A cysteine, the only one in the target, sat in a loop on the face that this minibinder covered. The target was the glucose-like IIB component of a Mannheimia phosphotransferase system.

Target sequence: MFFTKHQVKQGGATHPLTKKENSMSNSLTDKALVVIAALGGKENIVDVYSCITRLRVEVKNTQIVEWDKIKSVGALGVVTSGSVIQSIFGSEAEHYRDEIKRILNI

Starting binder, 69 residues: PPSPAEVLIELAVMIAEGEVTVEEAINILRERFGEELAEQVREYVEENAPPDEAGDYFYVFAMILEKQQ

Structure prediction before any mutation:
Amino acid sequence: MFFTKHQVKQGGATHPLTKKENSMSNSLTDKALVVIAALGGKENIVDVYSCITRLRVEVKNTQIVEWDKIKSVGALGVVTSGSVIQSIFGSEAEHYRDEIKRILNI
Amino acid sequence: PPSPAEVLIELAVMIAEGEVTVEEAINILRERFGEELAEQVREYVEENAPPDEAGDYFYVFAMILEKQQ
Repeated sequence: MFFTKHQVKQGGATHPLTKKENSMSNSLTDKALVVIAALGGKENIVDVYSCITRLRVEVKNTQIVEWDKIKSVGALGVVTSGSVIQSIFGSEAEHYRDEIKRILNI
Repeated sequence: PPSPAEVLIELAVMIAEGEVTVEEAINILRERFGEELAEQVREYVEENAPPDEAGDYFYVFAMILEKQQ
């Protein structure tokens, strides 16, 4: 699944990729994709879970995590405990957990 | 001025980030909003929060307050 369509100016005339991006209008899906990328992508993600206010993601390499991007989608704060990145999303934490697991098929 | 709920949310984040302790956060509530609110929050956290999630329940209490009119 591609959330970035090819920039159509170069491929538009010879390779028009006009796919429906209805999932792109789902703000939770869009934000979850930003979070996944900020966590280093699927290859960096070991486990995804949540508590009452926090999305908790165990990662392989904490140093590639882009914390400012997680805050930019609405996390109130981002903290670490060992290899676990904890993003404070409040009541939406469980929704991020479920959507990330769905996107990553885990 | 910030509402009690808004201050509770800010305190929850500060506790999670290690900027204040739970006890310090309760004292801030006491100073700004009085003893009754501070004790209600302290009792709620003590009764409901797992040991390592006490600050998160400041956020939960804020949501309870916002539902009350």

Every structure and binding change here was a computer's prediction, and none was observed in an experiment.

The target's C51, I52 and T53 lay in that loop, beside strand residues R54 and R56. Binder helix 4 rested there: Y57 and V60 touched I52, Y59 touched T53 and G90, and D56 lay against I52 and T53, hydrogen-bonding to T53 and forming a salt bridge with R54. The binder's loop residue E53 met C51 and paired with R56, while V13 and E17 in helix 1 met the target's L76 and V79. Each trial altered the reference, the best design so far.

Trial 1 combined E53D, D56S and Y59F, and predicted binding was greatly diminished. No reliable pose emerged. The changes shortened the acid paired with target R56, removed the charge facing R54 and took the hydroxyl off the ring near G90. Any of these could have mattered.

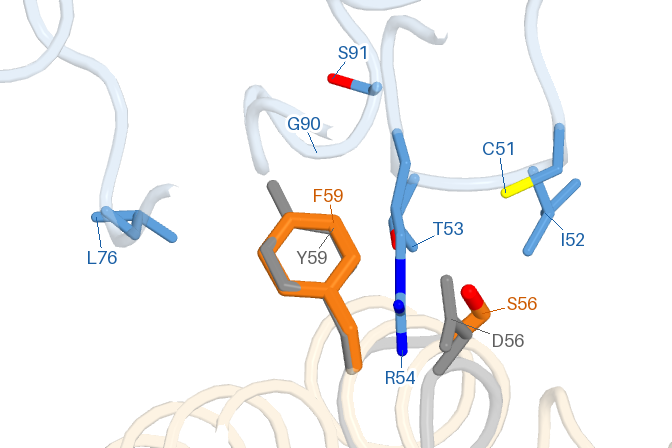
D56S and Y59F overlaid on the earlier pose near target T53, R54 and G90, with old side chains gray, new ones orange and target residues blue. Only one of the repeated predictions is pictured each time, with dashes for its possible hydrogen bonds; the text goes by what most predictions agree on, which may be fewer bonds.

With E53I adopted in trial 2, the binder was predicted to hold the target about as before. Isoleucine gave up the salt bridge to target R56 and only grazed C51, I52, R54 and R56, and binder V60 lost touch with I52. That bridge therefore appeared dispensable. The glutamate stayed.

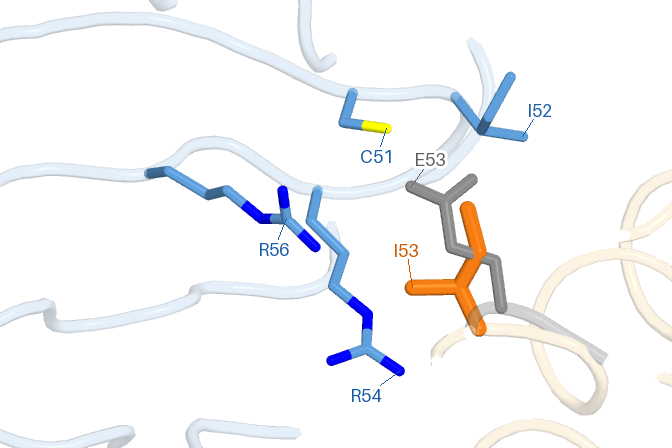
E53I near target C51, I52, R54 and R56, with the old binder overlaid on the new pose.

In trial 3, predicted affinity for the A12L variant went up. Alanine in helix 1 had made no lasting contact, whereas leucine reached target T53 and I88, and binder Y59 gained contact with S91. The longer side chain probably filled space that a methyl group had left empty. This became the reference.

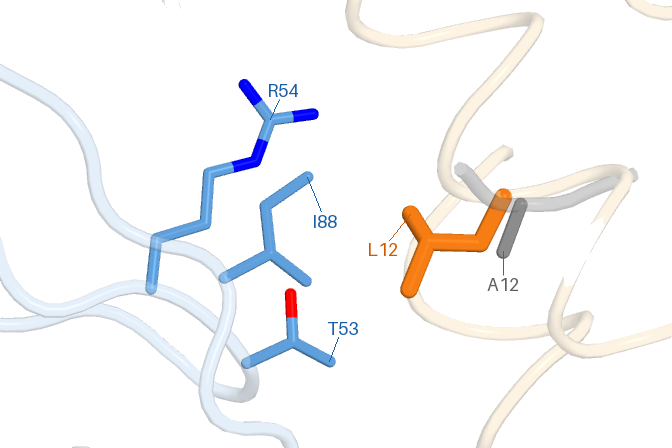
A12L beside target T53, R54 and I88.

Relative to that reference, L12N in trial 4 seemed to disfavor complex formation in the model. The variant had no dependable pose. Asparagine is near leucine in size but polar, and may have been a poor substitute against target T53 and I88.

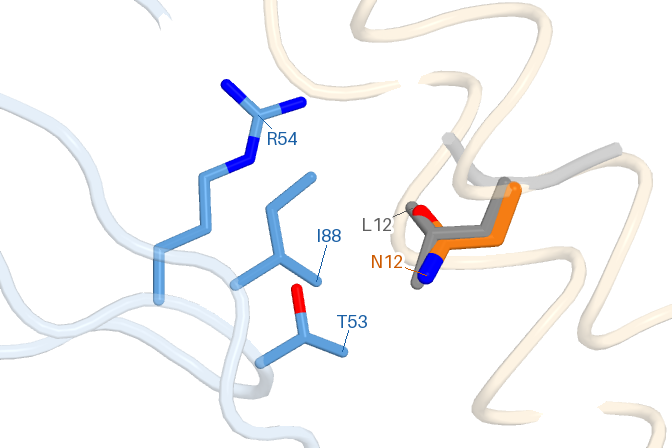
L12N beside target T53, R54 and I88.

Trial 5 made Q40E, and predicted binding was essentially preserved. Neither residue at this helix 3 position held a contact with the target, so the added charge had no evident partner. The change was not kept.

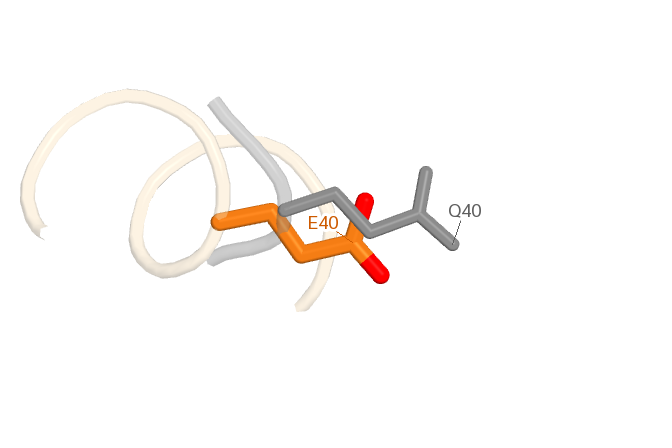
Q40E, with no target residue near enough to be drawn.

With L12I and D56E in trial 6, the binder was expected to bind far more loosely, and it could not be placed with confidence. Isoleucine branches closer to the backbone than the leucine that had met target T53 and I88. Glutamate lengthened the acid that had engaged T53 and R54. Either could have spoiled the fit.

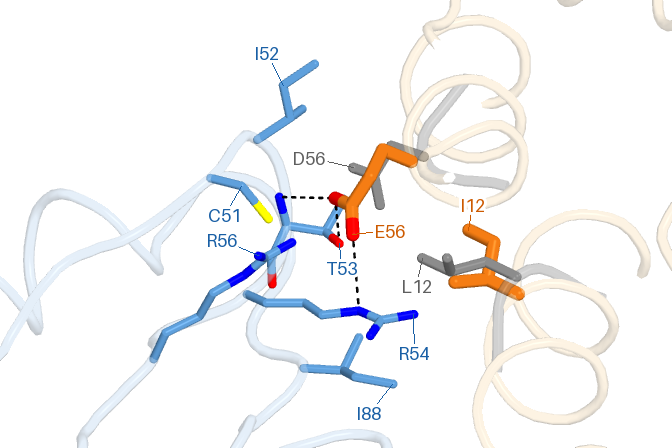
L12I and D56E near target I52, T53, R54 and I88.

Predicted affinity for Y59H, in trial 7, went down sharply, and the pose became uncertain. In the reference, this helix 4 tyrosine lay against target T53, G90 and S91 and hydrogen-bonded to S91, including its backbone. The smaller histidine probably could neither cover that surface nor reach as far as the tyrosine hydroxyl.

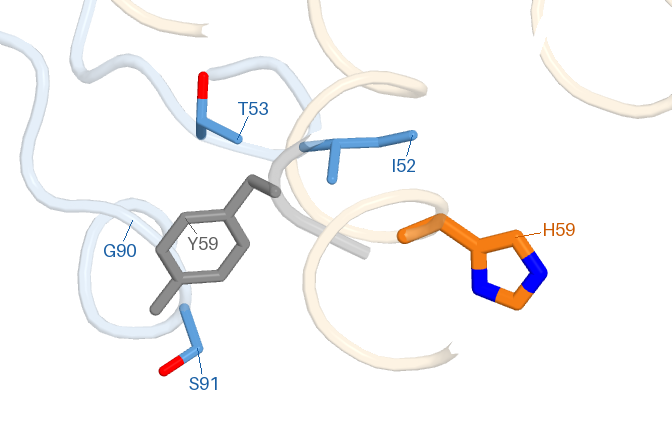
Y59H overlaid on the earlier pose near target T53, G90 and S91.

Trial 8 joined A16M, E36D and D56E, which seemed to strongly disfavor the modelled complex. No trustworthy pose remained. A16 in helix 1 had only brushed target R54, V79 and I88, and E36 in helix 3 had no steady contact. The long methionine or the extended acid at 56 was thus the likelier cause.

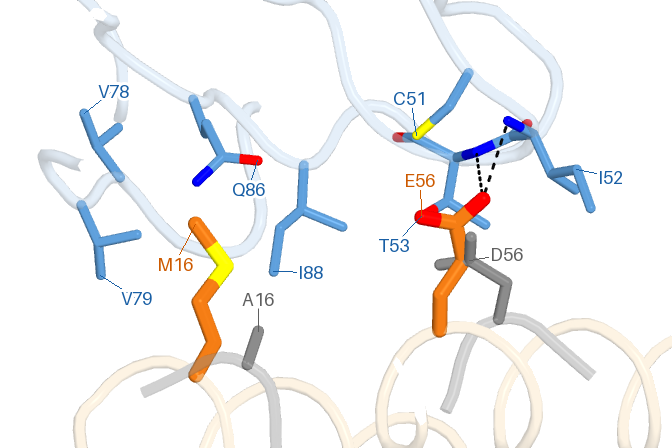
A16M and D56E near target T53, V79, Q86 and I88.

Trial 9 paired L12T with A16E, and predicted binding was much diminished, with no settled pose. Threonine offered less reach toward target T53 and I88 than leucine. Glutamate put a charge near the nonpolar V79 and I88, a possible cost even with R54 close by. The two effects could not be separated.

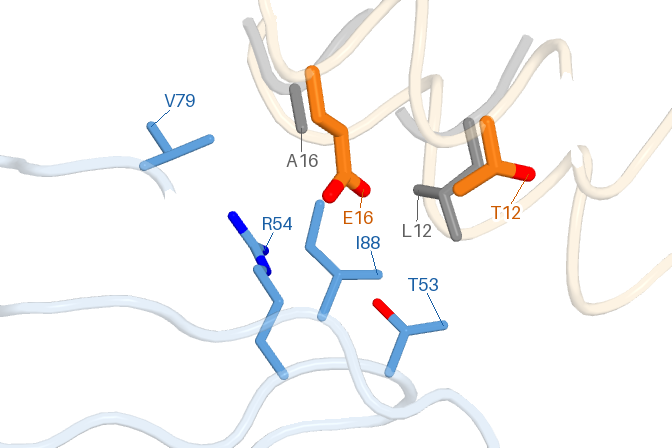
L12T and A16E near target T53, R54, V79 and I88.

Once Y57L was adopted in trial 10, the binder was predicted to bind far more weakly. The helix 4 tyrosine had rested on target I52, and the leucine variant found no convincing pose. Since leucine is hydrophobic too, the broad ring probably supplied a shape that hydrophobicity alone could not.

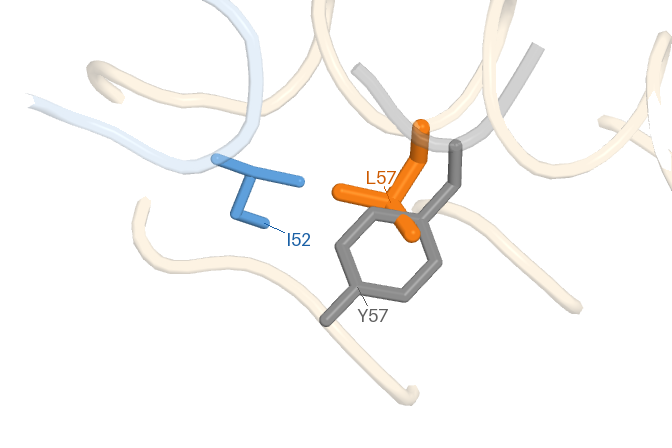
Y57L beside target I52.

In trial 11, predicted affinity fell for the variant carrying L12V, E17T and D56E. Valine lost target I88 and scarcely reached T53, and threonine only skimmed V79. Glutamate kept the T53 hydrogen bond and R54 salt bridge, and also met I52 and bonded to the T53 backbone. The longer acid could evidently be accommodated, so the thinner helix 1 contacts were a plausible cause.

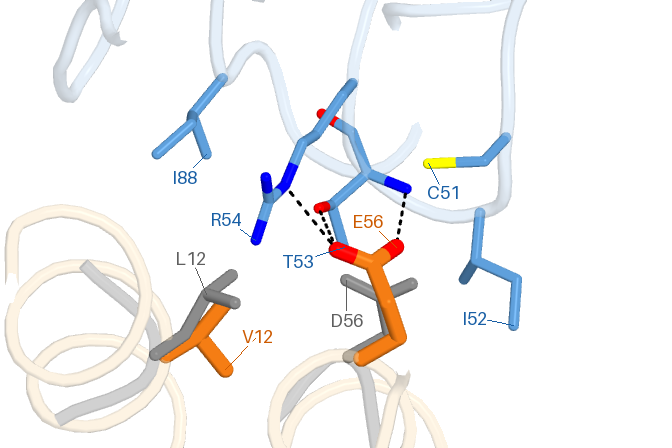
L12V and D56E near target I52, T53, R54 and I88.

Against the reference, L12V with Y57V in trial 12 appeared to disfavor the predicted complex. V12 lost target T53 and made only glancing contact with I88, while V57 hardly reached I52. Binder E53 gained contact with C51, but that apparently did not make up for the two shorter side chains.

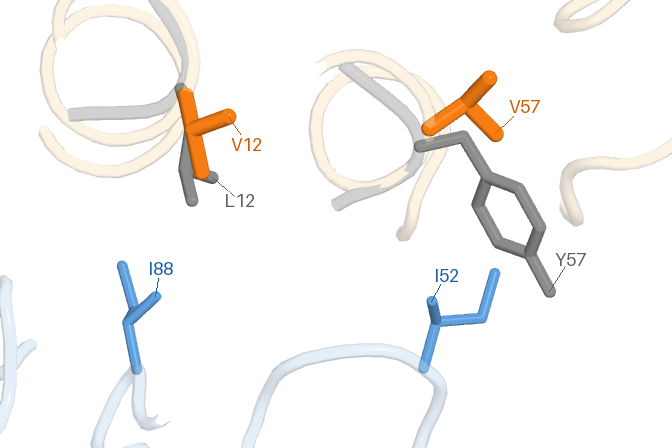
L12V and Y57V near target I52 and I88, with the old binder overlaid on the new pose.

Trial 13 introduced L12Q, E17Y and N27D, and predicted binding was enhanced. Glutamine traded leucine's packing for a hydrogen bond to target T53, perhaps using reach that asparagine had lacked. Tyrosine kept the V79 contact, spread onto G77 and hydrogen-bonded to the V78 backbone. D27 in helix 2 stayed out of steady contact. Elsewhere, binder E53 and D56 gained packing against C51 and R54 respectively, while Y59 lost its packing against S91. No single change could be credited, and all three entered the reference.

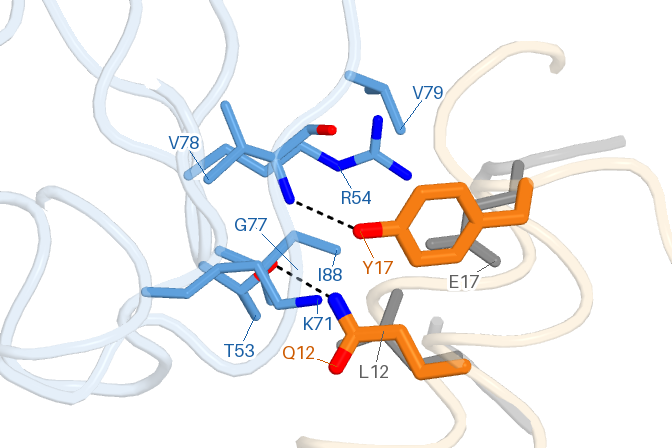
L12Q and E17Y near target T53, G77, V78, V79 and I88.

With Q12F and D56E in trial 14, the binder was expected to bind more loosely. Phenylalanine restored packing against target T53 and I88 but gave up the hydrogen bond. Glutamate retained its polar links to T53 and R54 yet lost aspartate's packing on I52, T53 and R54. Binder E53 also parted from C51 and R56. The two larger side chains may have disturbed the fit around the loop.

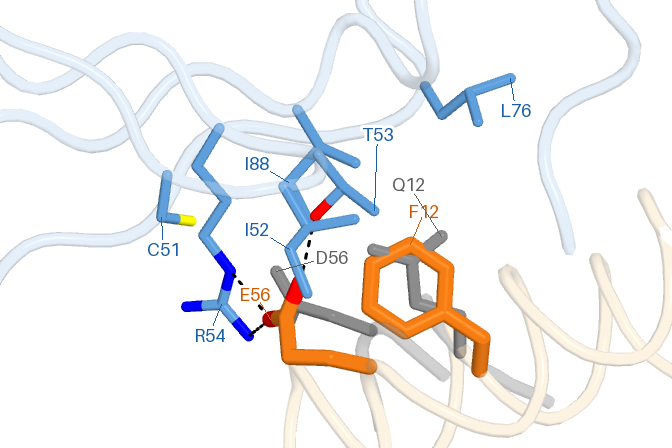
Q12F and D56E near target C51, I52, T53, R54 and I88.

Predicted affinity for A16I with E35P, in trial 15, went up greatly. Isoleucine sat firmly against target R54, V79 and I88, which alanine had merely brushed. The backbone of binder loop residue D52 gained a hydrogen bond to R54 and Y59 regained its packing against S91, although D56 no longer packed against R54. Position 35 in helix 3 had no steady contact before or after. Filling the space at 16 was the likelier explanation, though an indirect effect of proline could not be excluded. Both changes were carried forward.

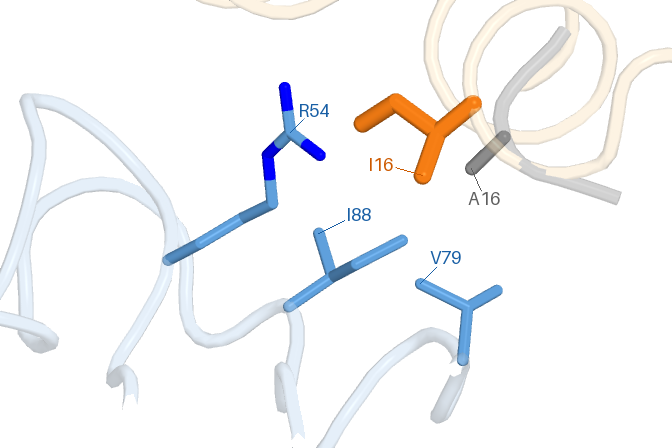
A16I against target R54, V79 and I88.

Relative to this reference, I16V with Y17W in trial 16 seemed to strongly disfavor complex formation in the model. Valine still met target R54, V79 and I88. Tryptophan touched K5 and V79 but lost G77 and the V78 backbone bond. The pose shifted, costing binder E53 its salt bridge to R56 and Y59 its packing against S91. The bulkier ring, lacking a hydroxyl, was the more obvious suspect, but the smaller valine may have contributed.

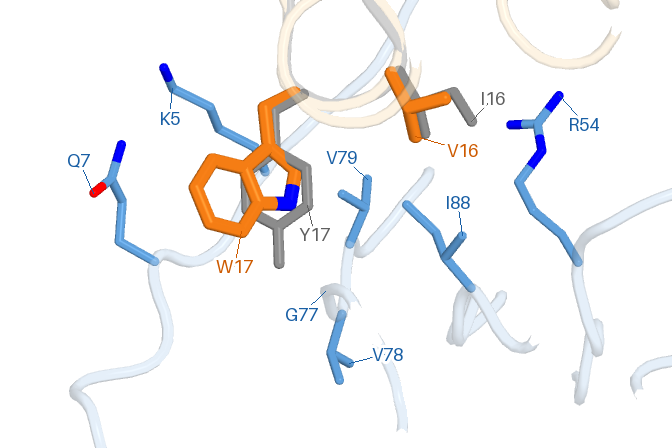
I16V and Y17W near target K5, R54, G77, V78, V79 and I88, with the old binder overlaid on the new pose.

The best design was that of trial 15, carrying A12Q, A16I, E17Y, N27D and E35P. It had a confidently modelled interface and was predicted to bind far better than the start.

Final binder: PPSPAEVLIELQVMIIYGEVTVEEAIDILRERFGPELAEQVREYVEENAPPDEAGDYFYVFAMILEKQQ

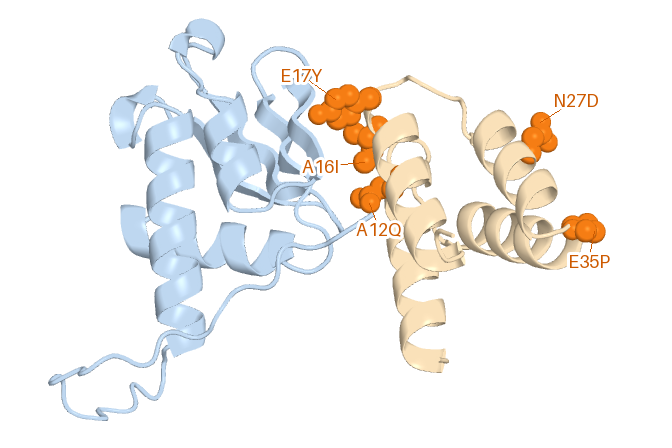
The final complex, with the target pale blue, the binder pale orange and side chains that differ from the start as orange spheres.

The predictions favored a binder that held the target's cysteine loop with helix 4 and covered the neighboring strands with helix 1. In helix 4, they favored tyrosine at 57 against I52 and tyrosine at 59 against T53, G90 and S91; a smaller residue at either was very costly. They also leaned toward aspartate at 56 for T53 and R54, since every variant with glutamate or serine there fared worse, though neither was tried alone. The acid at 53 seemed optional.

In helix 1, the favored design had isoleucine at 16 against R54, V79 and I88, and tyrosine at 17 along G77 to V79. Position 12 suited leucine for packing or, alongside Y17, glutamine for a hydrogen bond to T53. Asparagine at 12 was one to avoid. So, less certainly because they came with other changes, were β-branched residues or phenylalanine at 12, methionine, glutamate or valine at 16, and threonine or tryptophan at 17.